# Antibody Fv design against ATP synthase subunits region ORF 7

An aspartate on a β-strand, facing both antibody chains, is the most distinctive residue of this site on ATP synthase subunits region ORF 7. All structures and outcomes here are computed rather than measured, with effects on binding inferred from the modelled interfaces.

Target, possibly one domain of the protein: MLRLGASVGVHQGSRILFSDFADGGQMWTGNGPREYRLDVTFPEPFTRTPAVTVGLSMWDMDHKTNSRMDIGAENITPQGFQIVFKTWGDTRIARVRADWLAIGSVRDDEDWEIE

Starting Fv: VH: QVQLLESGAELARPGASVKLSCKASGYTFTDYDMQWVRQRPGQGLEWIGAIDAQNGGTRYSQKFKGKATLTADTSSSTASMQLSSLASEDSAVYYCARMEYERSYWGQGTSVTVSS VL: DIQMTQSPSSLSASLGGKVTITCKANQDIGKNIAWYQHKPGKGPRLLIYYSSKLASGISSRFSGSGSGRDYSFSISNLEPEDAATYYCLQYYGLIRTFGGGTKLEIK

Here is the predicted structure of the unmutated complex.
Amino acid sequence: MLRLGASVGVHQGSRILFSDFADGGQMWTGNGPREYRLDVTFPEPFTRTPAVTVGLSMWDMDHKTNSRMDIGAENITPQGFQIVFKTWGDTRIARVRADWLAIGSVRDDEDWEIE
Amino acid sequence: QVQLLESGAELARPGASVKLSCKASGYTFTDYDMQWVRQRPGQGLEWIGAIDAQNGGTRYSQKFKGKATLTADTSSSTASMQLSSLASEDSAVYYCARMEYERSYWGQGTSVTVSS
Amino acid sequence: DIQMTQSPSSLSASLGGKVTITCKANQDIGKNIAWYQHKPGKGPRLLIYYSSKLASGISSRFSGSGSGRDYSFSISNLEPEDAATYYCLQYYGLIRTFGGGTKLEIK
């Protein structure tokens, strides 16, 4: 457990975003601008919009093309956010895994009656 | 191959509750959200909500907050939706779906009939 | 929730013709829109995603375009099996929204 002070919470996770070599998906078979979007829903919401970071923890790419990967978090709310992964050009990506971390305010029961 | 098998048709009285299920196979259940959609007779598709099968987090369209409750049981690879305080306008076909960015998989639909 | 206004609500067209359906979002959703086909007794079928990209196995007779708030979907060289109801779906945020649907009849 990470303790950051009173009323601060952390949510984190890890997800395979796609397996497009195996599935014949556009990250492997396509070209040009391509985007994959994954919804992340927090099991318990923050009280205010959290800070979120997303990073790649594994990527499996074709050795014959340039590596082009852009990952980030979008539409961040107290309830969740979206992981957005982008590529472009002739890049061919078999699969990726992303890790993410969200840090923000949570409600303490003793603070329930705050005015 | 991905399959979503929904529970059988439901007949209910106004004010009752029903629980619909969706059993997933052919993929790792906890890797993907399960989404729910309904269609009332003669009406369009309505998105109800989604559940993160890994952590149990839920999100709902505003219309279905308080009406629908989504759960997931990872041990049985089954997503469920409970519909509460049923009224005649809740008579519809209900679908579970895995609605990914570039592909989608749908259950066969479950008919719910609320009779007066 | 983001609202999607789809038009027309119904239309009728001849075999071999072309039809165009539109959706308008009440806020900027970029290219985060999909188009679905739905026939009675079957689950919906994804046709177009990211405004203009064909889903796997979908005929190039289907096309889509648009960005920002205004989107179009077209079917060319209409075939009898194209008789169905068509929906746009926005997926910009965590809450999805379908358009109201367009029922297509083939004369």

H: and L: mark heavy- and light-chain residues, and target residues have no prefix. Numbering is sequential along each chain.

In the starting model that aspartate, Asp39, forms salt bridges with H:Arg59 and L:Arg96, touches L:Leu94 and lies near H:Asp33. Each mutant is built on and compared with the reference, the best design so far, beginning with the starting Fv.

## 1. H:Arg103 to Gln

No effect on affinity is expected from H:Arg103 to Gln. This CDR-H3 arginine only grazes Asp23 and Gly25, and glutamine makes no lasting contact. The positive charge seems to add little despite the nearby aspartate. The reference is unchanged.

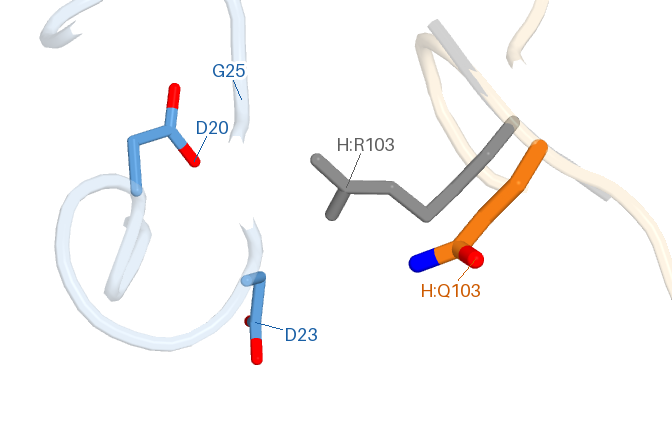
H:Arg103 to Gln, with the old side chain in gray, the new one in orange, and target residues Asp20, Asp23 and Gly25 in blue. Throughout, dashed lines are the polar contacts of just the one model drawn; the text goes by what most predictions agree on, which may be fewer bonds.

## 2. H:Asp31 to Asn

Relative to the reference, H:Asp31 to Asn is predicted to give an equivalent binder. This CDR-H1 position makes a backbone hydrogen bond to Arg15 with either residue, which probably explains the tolerance. Elsewhere, the hydrogen bond from L:Tyr92 to Asn75 disappears at no evident cost. H:Asp31 stays.

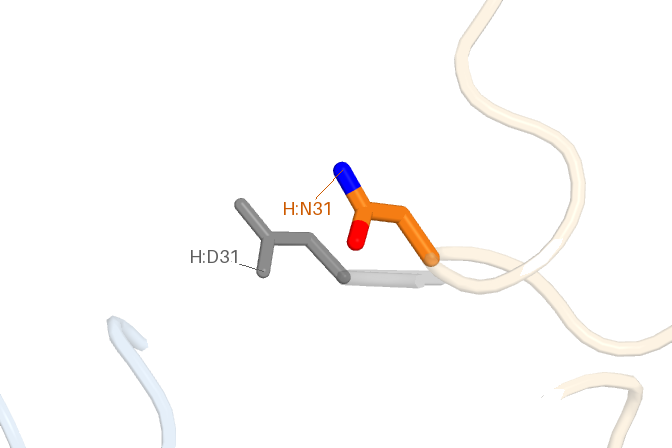
H:Asp31 to Asn, with no target residue near enough to be drawn.

## 3. H:Gly57 to Tyr

Predicted binding is severely impaired by H:Gly57 to Tyr. The CDR-H2 glycine lies lightly against Thr41, Phe42 and Pro43, whereas the mutant cannot be placed reliably on the target. There may be no room for a ring here, or the loop may need glycine's backbone flexibility. The mutation is dropped.

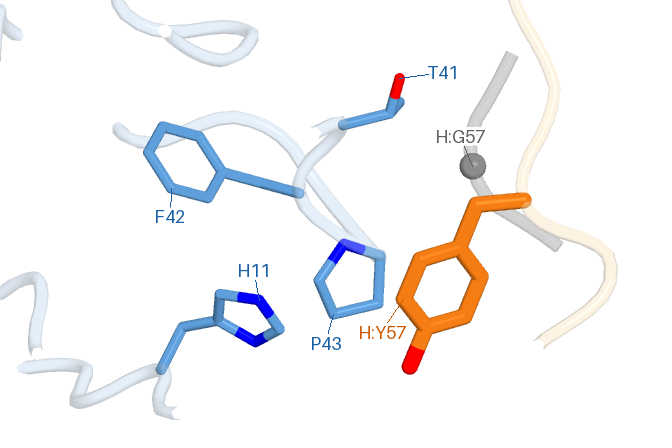
H:Gly57 to Tyr, with target residues His11, Thr41, Phe42 and Pro43.

## 4. L:Tyr92 to Asn

The computed effect of L:Tyr92 to Asn on affinity is detrimental. Tyrosine in CDR-L3 hydrogen-bonds to Asn75 and rests against it, while asparagine scarcely reaches it. In this background the shorter side chain appears unable to hold that contact, and the reference keeps tyrosine.

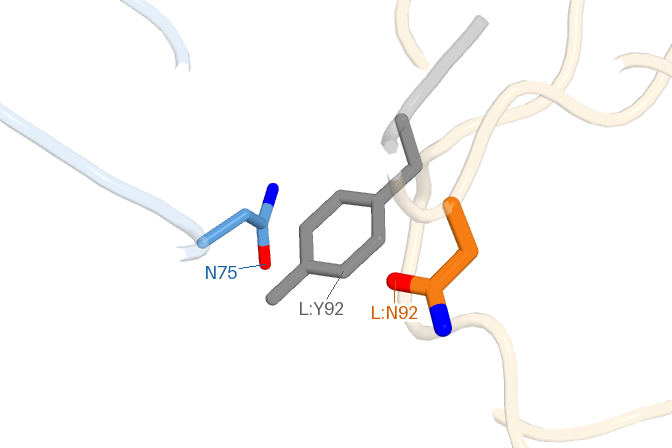
L:Tyr92 to Asn, beside target Asn75.

## 5. H:Asp33 to Tyr

H:Asp33 to Tyr makes the Fv a much poorer predicted binder than the reference. The CDR-H1 aspartate sits close to the like charge of Asp39, so replacing it might seem helpful. Yet the mutant has no dependable binding pose, possibly because the ring crowds the contacts around Asp39. Aspartate is retained.

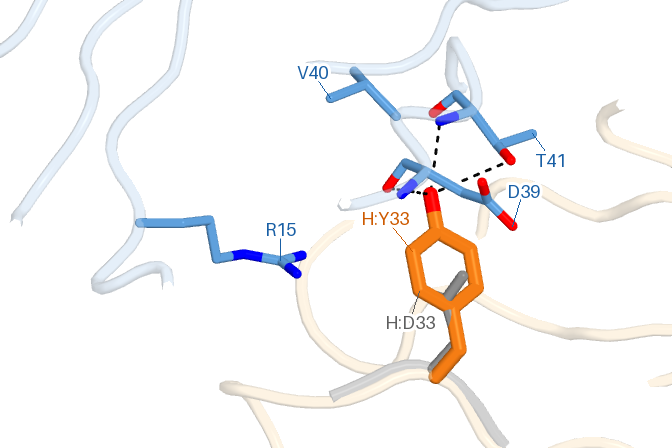
H:Asp33 to Tyr, with target residues Arg15, Asp39, Val40 and Thr41.

## 6. H:Arg103 to Asn

Modelled binding is preserved under H:Arg103 to Asn. Like glutamine, asparagine gives up the faint contacts with Asp23 and Gly25, again suggesting that this position is peripheral. L:Leu94 gains packing against Phe81 without a clear benefit, and the reference stands.

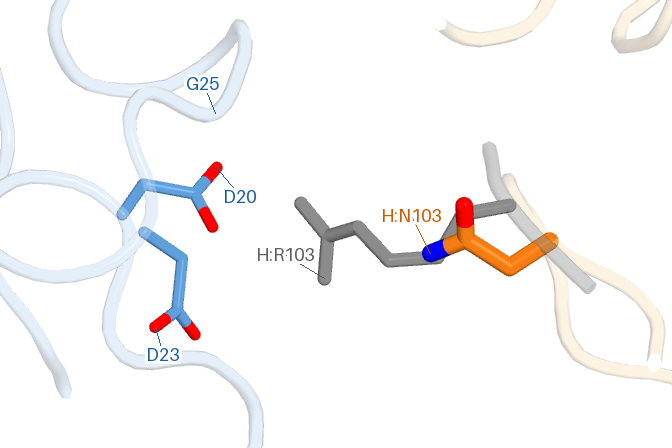
H:Arg103 to Asn, with target residues Asp20, Asp23 and Gly25.

## 7. L:Leu94 to Thr

The expected effect of L:Leu94 to Thr on affinity is strongly detrimental. Leucine in CDR-L3 nestles against Asp39 and Gly80, and with threonine the position of the Fv becomes uncertain. A shorter, more polar side chain probably cannot cover the same surface. Leucine stays.

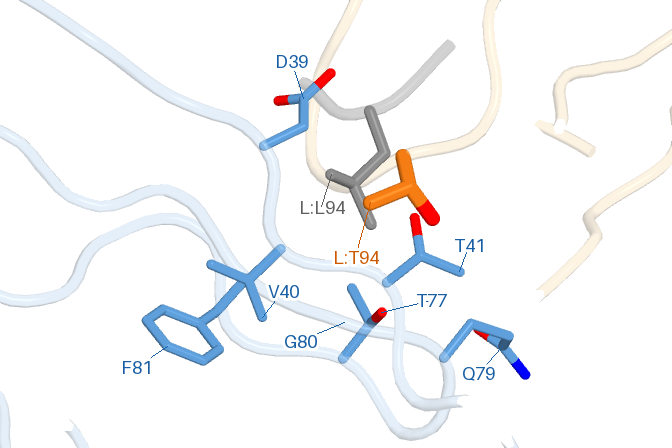
L:Leu94 to Thr, among target residues including Asp39, Gln79, Gly80 and Phe81.

## 8. L:Tyr92 to His

L:Tyr92 to His yields a binder computed to match the reference. Histidine, also a flat ring with polar atoms, keeps both the hydrogen bond and the packing with Asn75, which likely makes it an adequate substitute. Neighbouring L:Tyr91 gains contact with Arg37. The mutation is not carried forward.

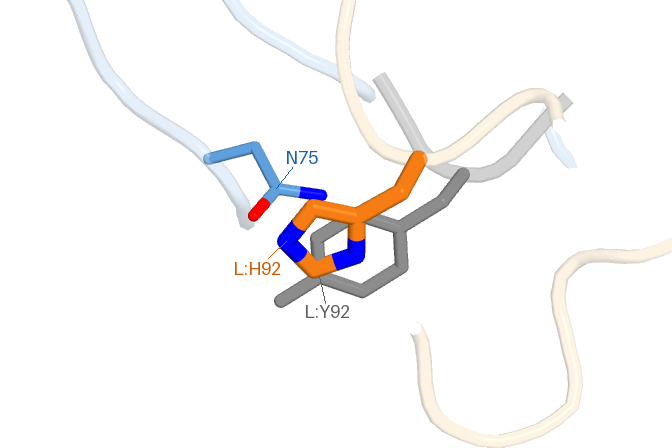
L:Tyr92 to His, beside target Asn75.

## 9. H:Arg59 to Trp

Binding under H:Arg59 to Trp is predicted to be greatly impaired. This CDR-H2 arginine lies against Asp39, pairs with its charge and hydrogen-bonds to Thr41. The mutant gives no trustworthy complex and is set aside. Tryptophan is neutral and bulky, so lost charge pairing and poor fit could both contribute.

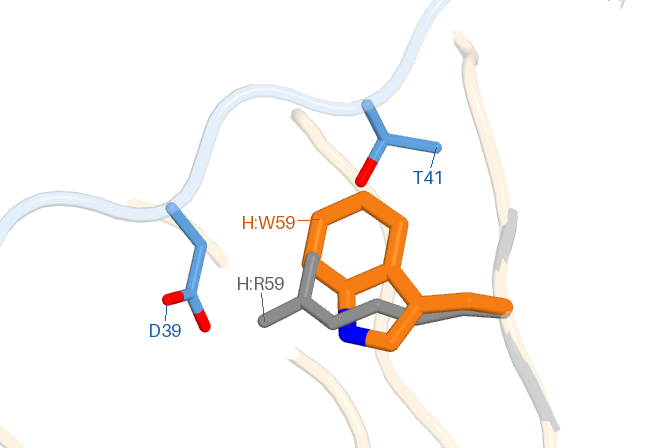
H:Arg59 to Trp, overlaid on the reference pose, with target residues Asp39 and Thr41.

## 10. L:Arg96 to Ala

The modelled effect of L:Arg96 to Ala on affinity is highly detrimental. Arginine reaches from CDR-L3 to form a salt bridge with Asp39. Alanine has neither the length nor the charge to do so, and no convincing pose emerges. The bridge appears to anchor the light chain, and the reference is unchanged.

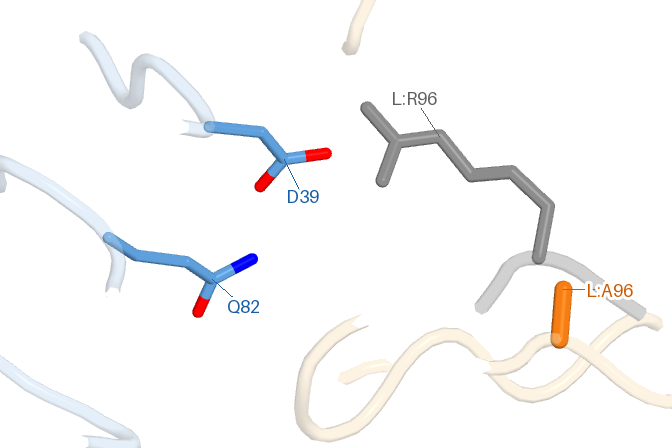
L:Arg96 to Ala, with target residues Asp39 and Gln82.

## 11. L:Tyr92 to Arg

Relative to the reference, L:Tyr92 to Arg is expected to make an equivalent binder. Arginine keeps the hydrogen bond to Asn75 but loses the packing, while L:Tyr49 gains a hydrogen bond to Gln26. A ring therefore seems dispensable at this position. The mutation is not adopted.

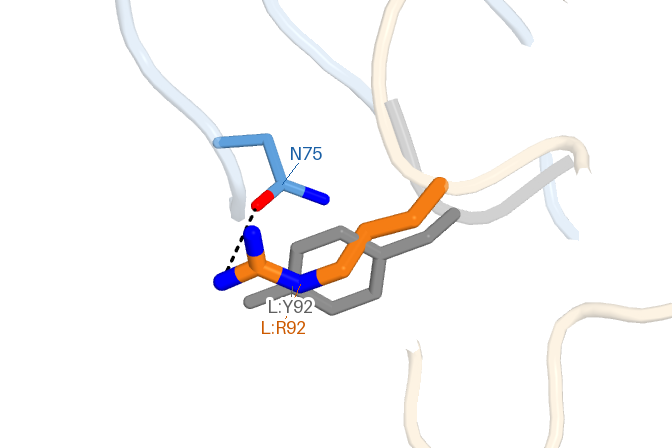
L:Tyr92 to Arg, beside target Asn75.

## 12. L:Leu94 to Asp

Computed binding is sharply impaired by L:Leu94 to Asp. As with threonine, replacing the leucine that covers Asp39 and Gly80 leaves no reliable pose. Lost nonpolar packing would explain both mutants, and aspartate may also repel Asp39. The reference keeps leucine.

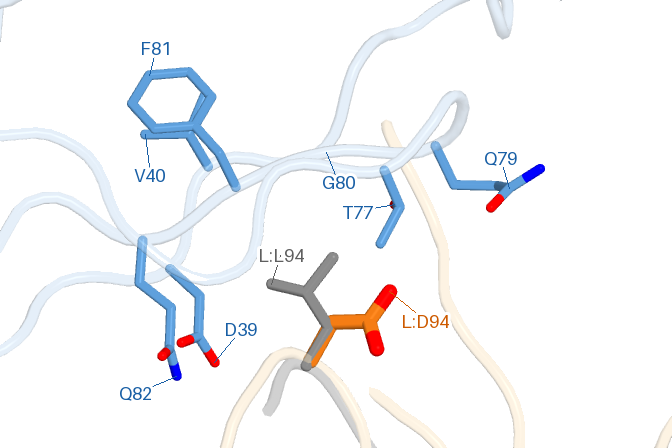
L:Leu94 to Asp, overlaid on the reference pose, with target residues including Asp39, Gln79, Gly80 and Gln82.

## 13. H:Glu100 to Asp

No change in affinity is predicted for H:Glu100 to Asp. The CDR-H3 glutamate just brushes Tyr36, and aspartate, with the same charge and one less methylene, has no stable target contact. There is apparently little to lose here. Glutamate remains.

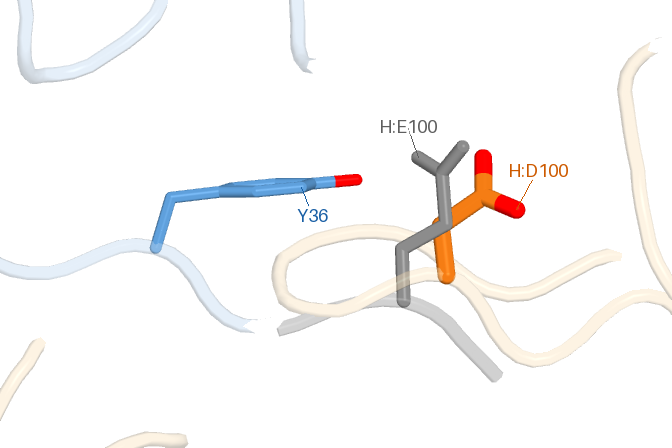
H:Glu100 to Asp, beside target Tyr36.

## 14. L:Lys53 to Val

L:Lys53 to Val makes the Fv a better predicted binder than the reference. The CDR-L2 lysine hydrogen-bonds to the backbone of Pro33, whereas valine sits against Gln26 on a target helix. A compact nonpolar side chain may cost less to immobilise and strip of water than a long charged one. This mutant becomes the reference.

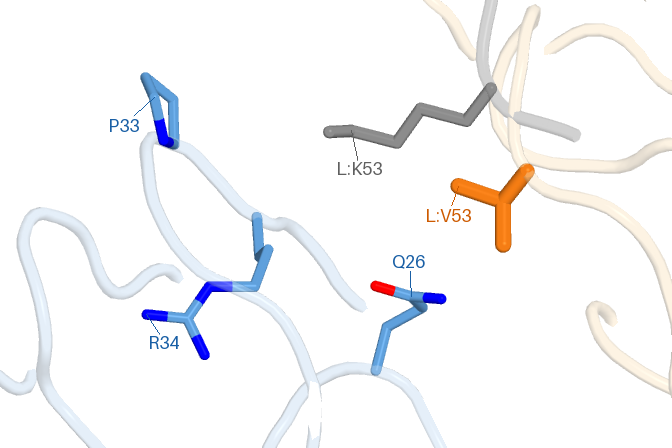
L:Lys53 to Val, with target residues Gln26, Pro33 and Arg34.

## 15. L:Arg96 to Lys

Modelled binding is improved under L:Arg96 to Lys. Both residues form the salt bridge with Asp39, so the contacts do not explain the gain, though lysine's smaller charged group may fit more easily. The mutation joins L:Val53 in the reference.

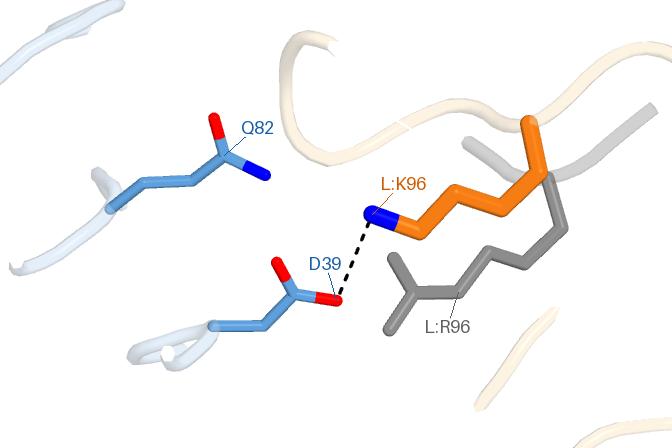
L:Arg96 to Lys, with target residues Asp39 and Gln82.

## 16. L:Lys96 to Gly

The predicted effect of L:Lys96 to Gly on affinity is severely detrimental. Glycine removes the side chain that pairs with Asp39 and, like alanine, leaves the placement of the Fv in doubt. Together, the variants here point to a need for a positive charge with enough reach. Lysine stays.

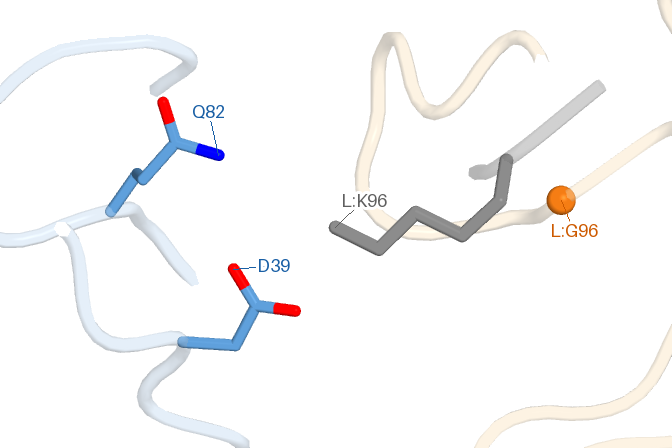
L:Lys96 to Gly, with target residues Asp39 and Gln82.

## 17. L:Tyr92 to Asn

Relative to the reference, which now carries L:Val53 and L:Lys96, L:Tyr92 to Asn is computed to make a better binder. Asparagine lacks tyrosine's packing but this time keeps the hydrogen bond to Asn75. L:Leu94 gains contact with Gln79, while L:Val53 loses contact with Gln26.

The same mutation lowers predicted binding in mutant 4. The intervening mutations may seat the light chain so that asparagine can reach Asn75, although their separate roles are untested. This mutant becomes the reference.

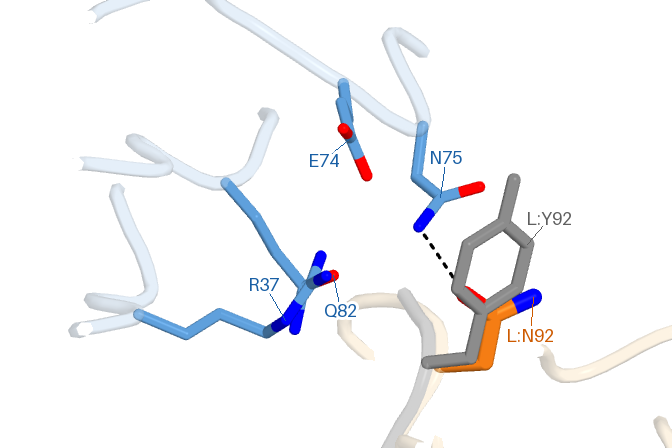
L:Tyr92 to Asn, with target residues Arg37, Glu74, Asn75 and Gln82.

## 18. H:Asp33 to Arg

Binding under H:Asp33 to Arg is expected to be heavily impaired. Arginine replaces the like-charge encounter with a salt bridge and packing against Asp39. However, the pose shifts, and H:Arg59 loses its own salt bridge and packing with Asp39 as well as its hydrogen bond to Thr41. The new pairing appears to displace a more valuable one. Since tyrosine also fares badly here, bulk is a plausible shared cause. The mutation is dropped.

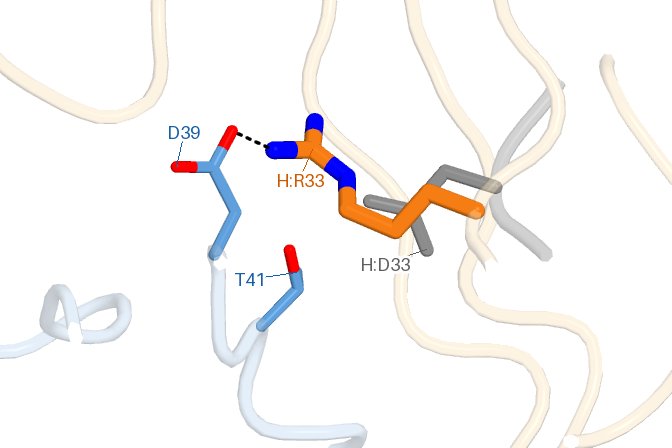
H:Asp33 to Arg, with target residues Asp39 and Thr41.

## The resulting design

The best design overall is mutant 17, which combines L:Lys53 to Val, L:Arg96 to Lys and L:Tyr92 to Asn. It is predicted to bind far better than the starting Fv, and its interface is modelled with confidence.

Final Fv: VH: QVQLLESGAELARPGASVKLSCKASGYTFTDYDMQWVRQRPGQGLEWIGAIDAQNGGTRYSQKFKGKATLTADTSSSTASMQLSSLASEDSAVYYCARMEYERSYWGQGTSVTVSS VL: DIQMTQSPSSLSASLGGKVTITCKANQDIGKNIAWYQHKPGKGPRLLIYYSSVLASGISSRFSGSGSGRDYSFSISNLEPEDAATYYCLQYNGLIKTFGGGTKLEIK

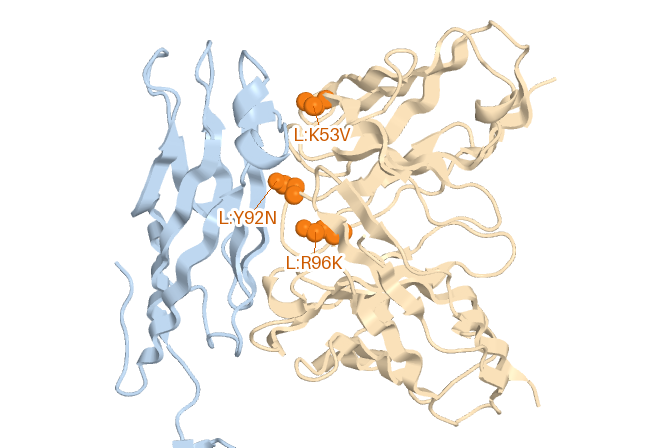
The whole final complex, with the target in pale blue, the Fv in pale orange and the side chains that differ from the start as orange spheres.

## What this target wants from a binder

The predictions favor an interface built around Asp39. It takes positive partners from both chains, H:Arg59 and L:Lys96, with lysine preferred to arginine on the light chain. Beside them, nonpolar L:Leu94 covers Asp39, Gln79 and Gly80. Position L:92 accepts varied side chains, apparently doing best with those placed to reach Asn75. At L:53 valine is favored over lysine, although its Gln26 contact does not persist.

In the final model H:Tyr101, L:Tyr50, L:Asn32 and L:Tyr91 engage the strand from Glu35 to Arg37, and H:Asn55 meets Thr41 and Pro43. These side chains are untested by mutation. Backbone hydrogen bonds add links to Arg15 and Gln82.

The predictions argue against removing either positive partner of Asp39, replacing L:Leu94 with a short polar residue, or adding bulk at H:Gly57 or H:Asp33, even when that offers a new salt bridge. The mutations tried at H:Asp31, H:Glu100 and H:Arg103 make little predicted difference.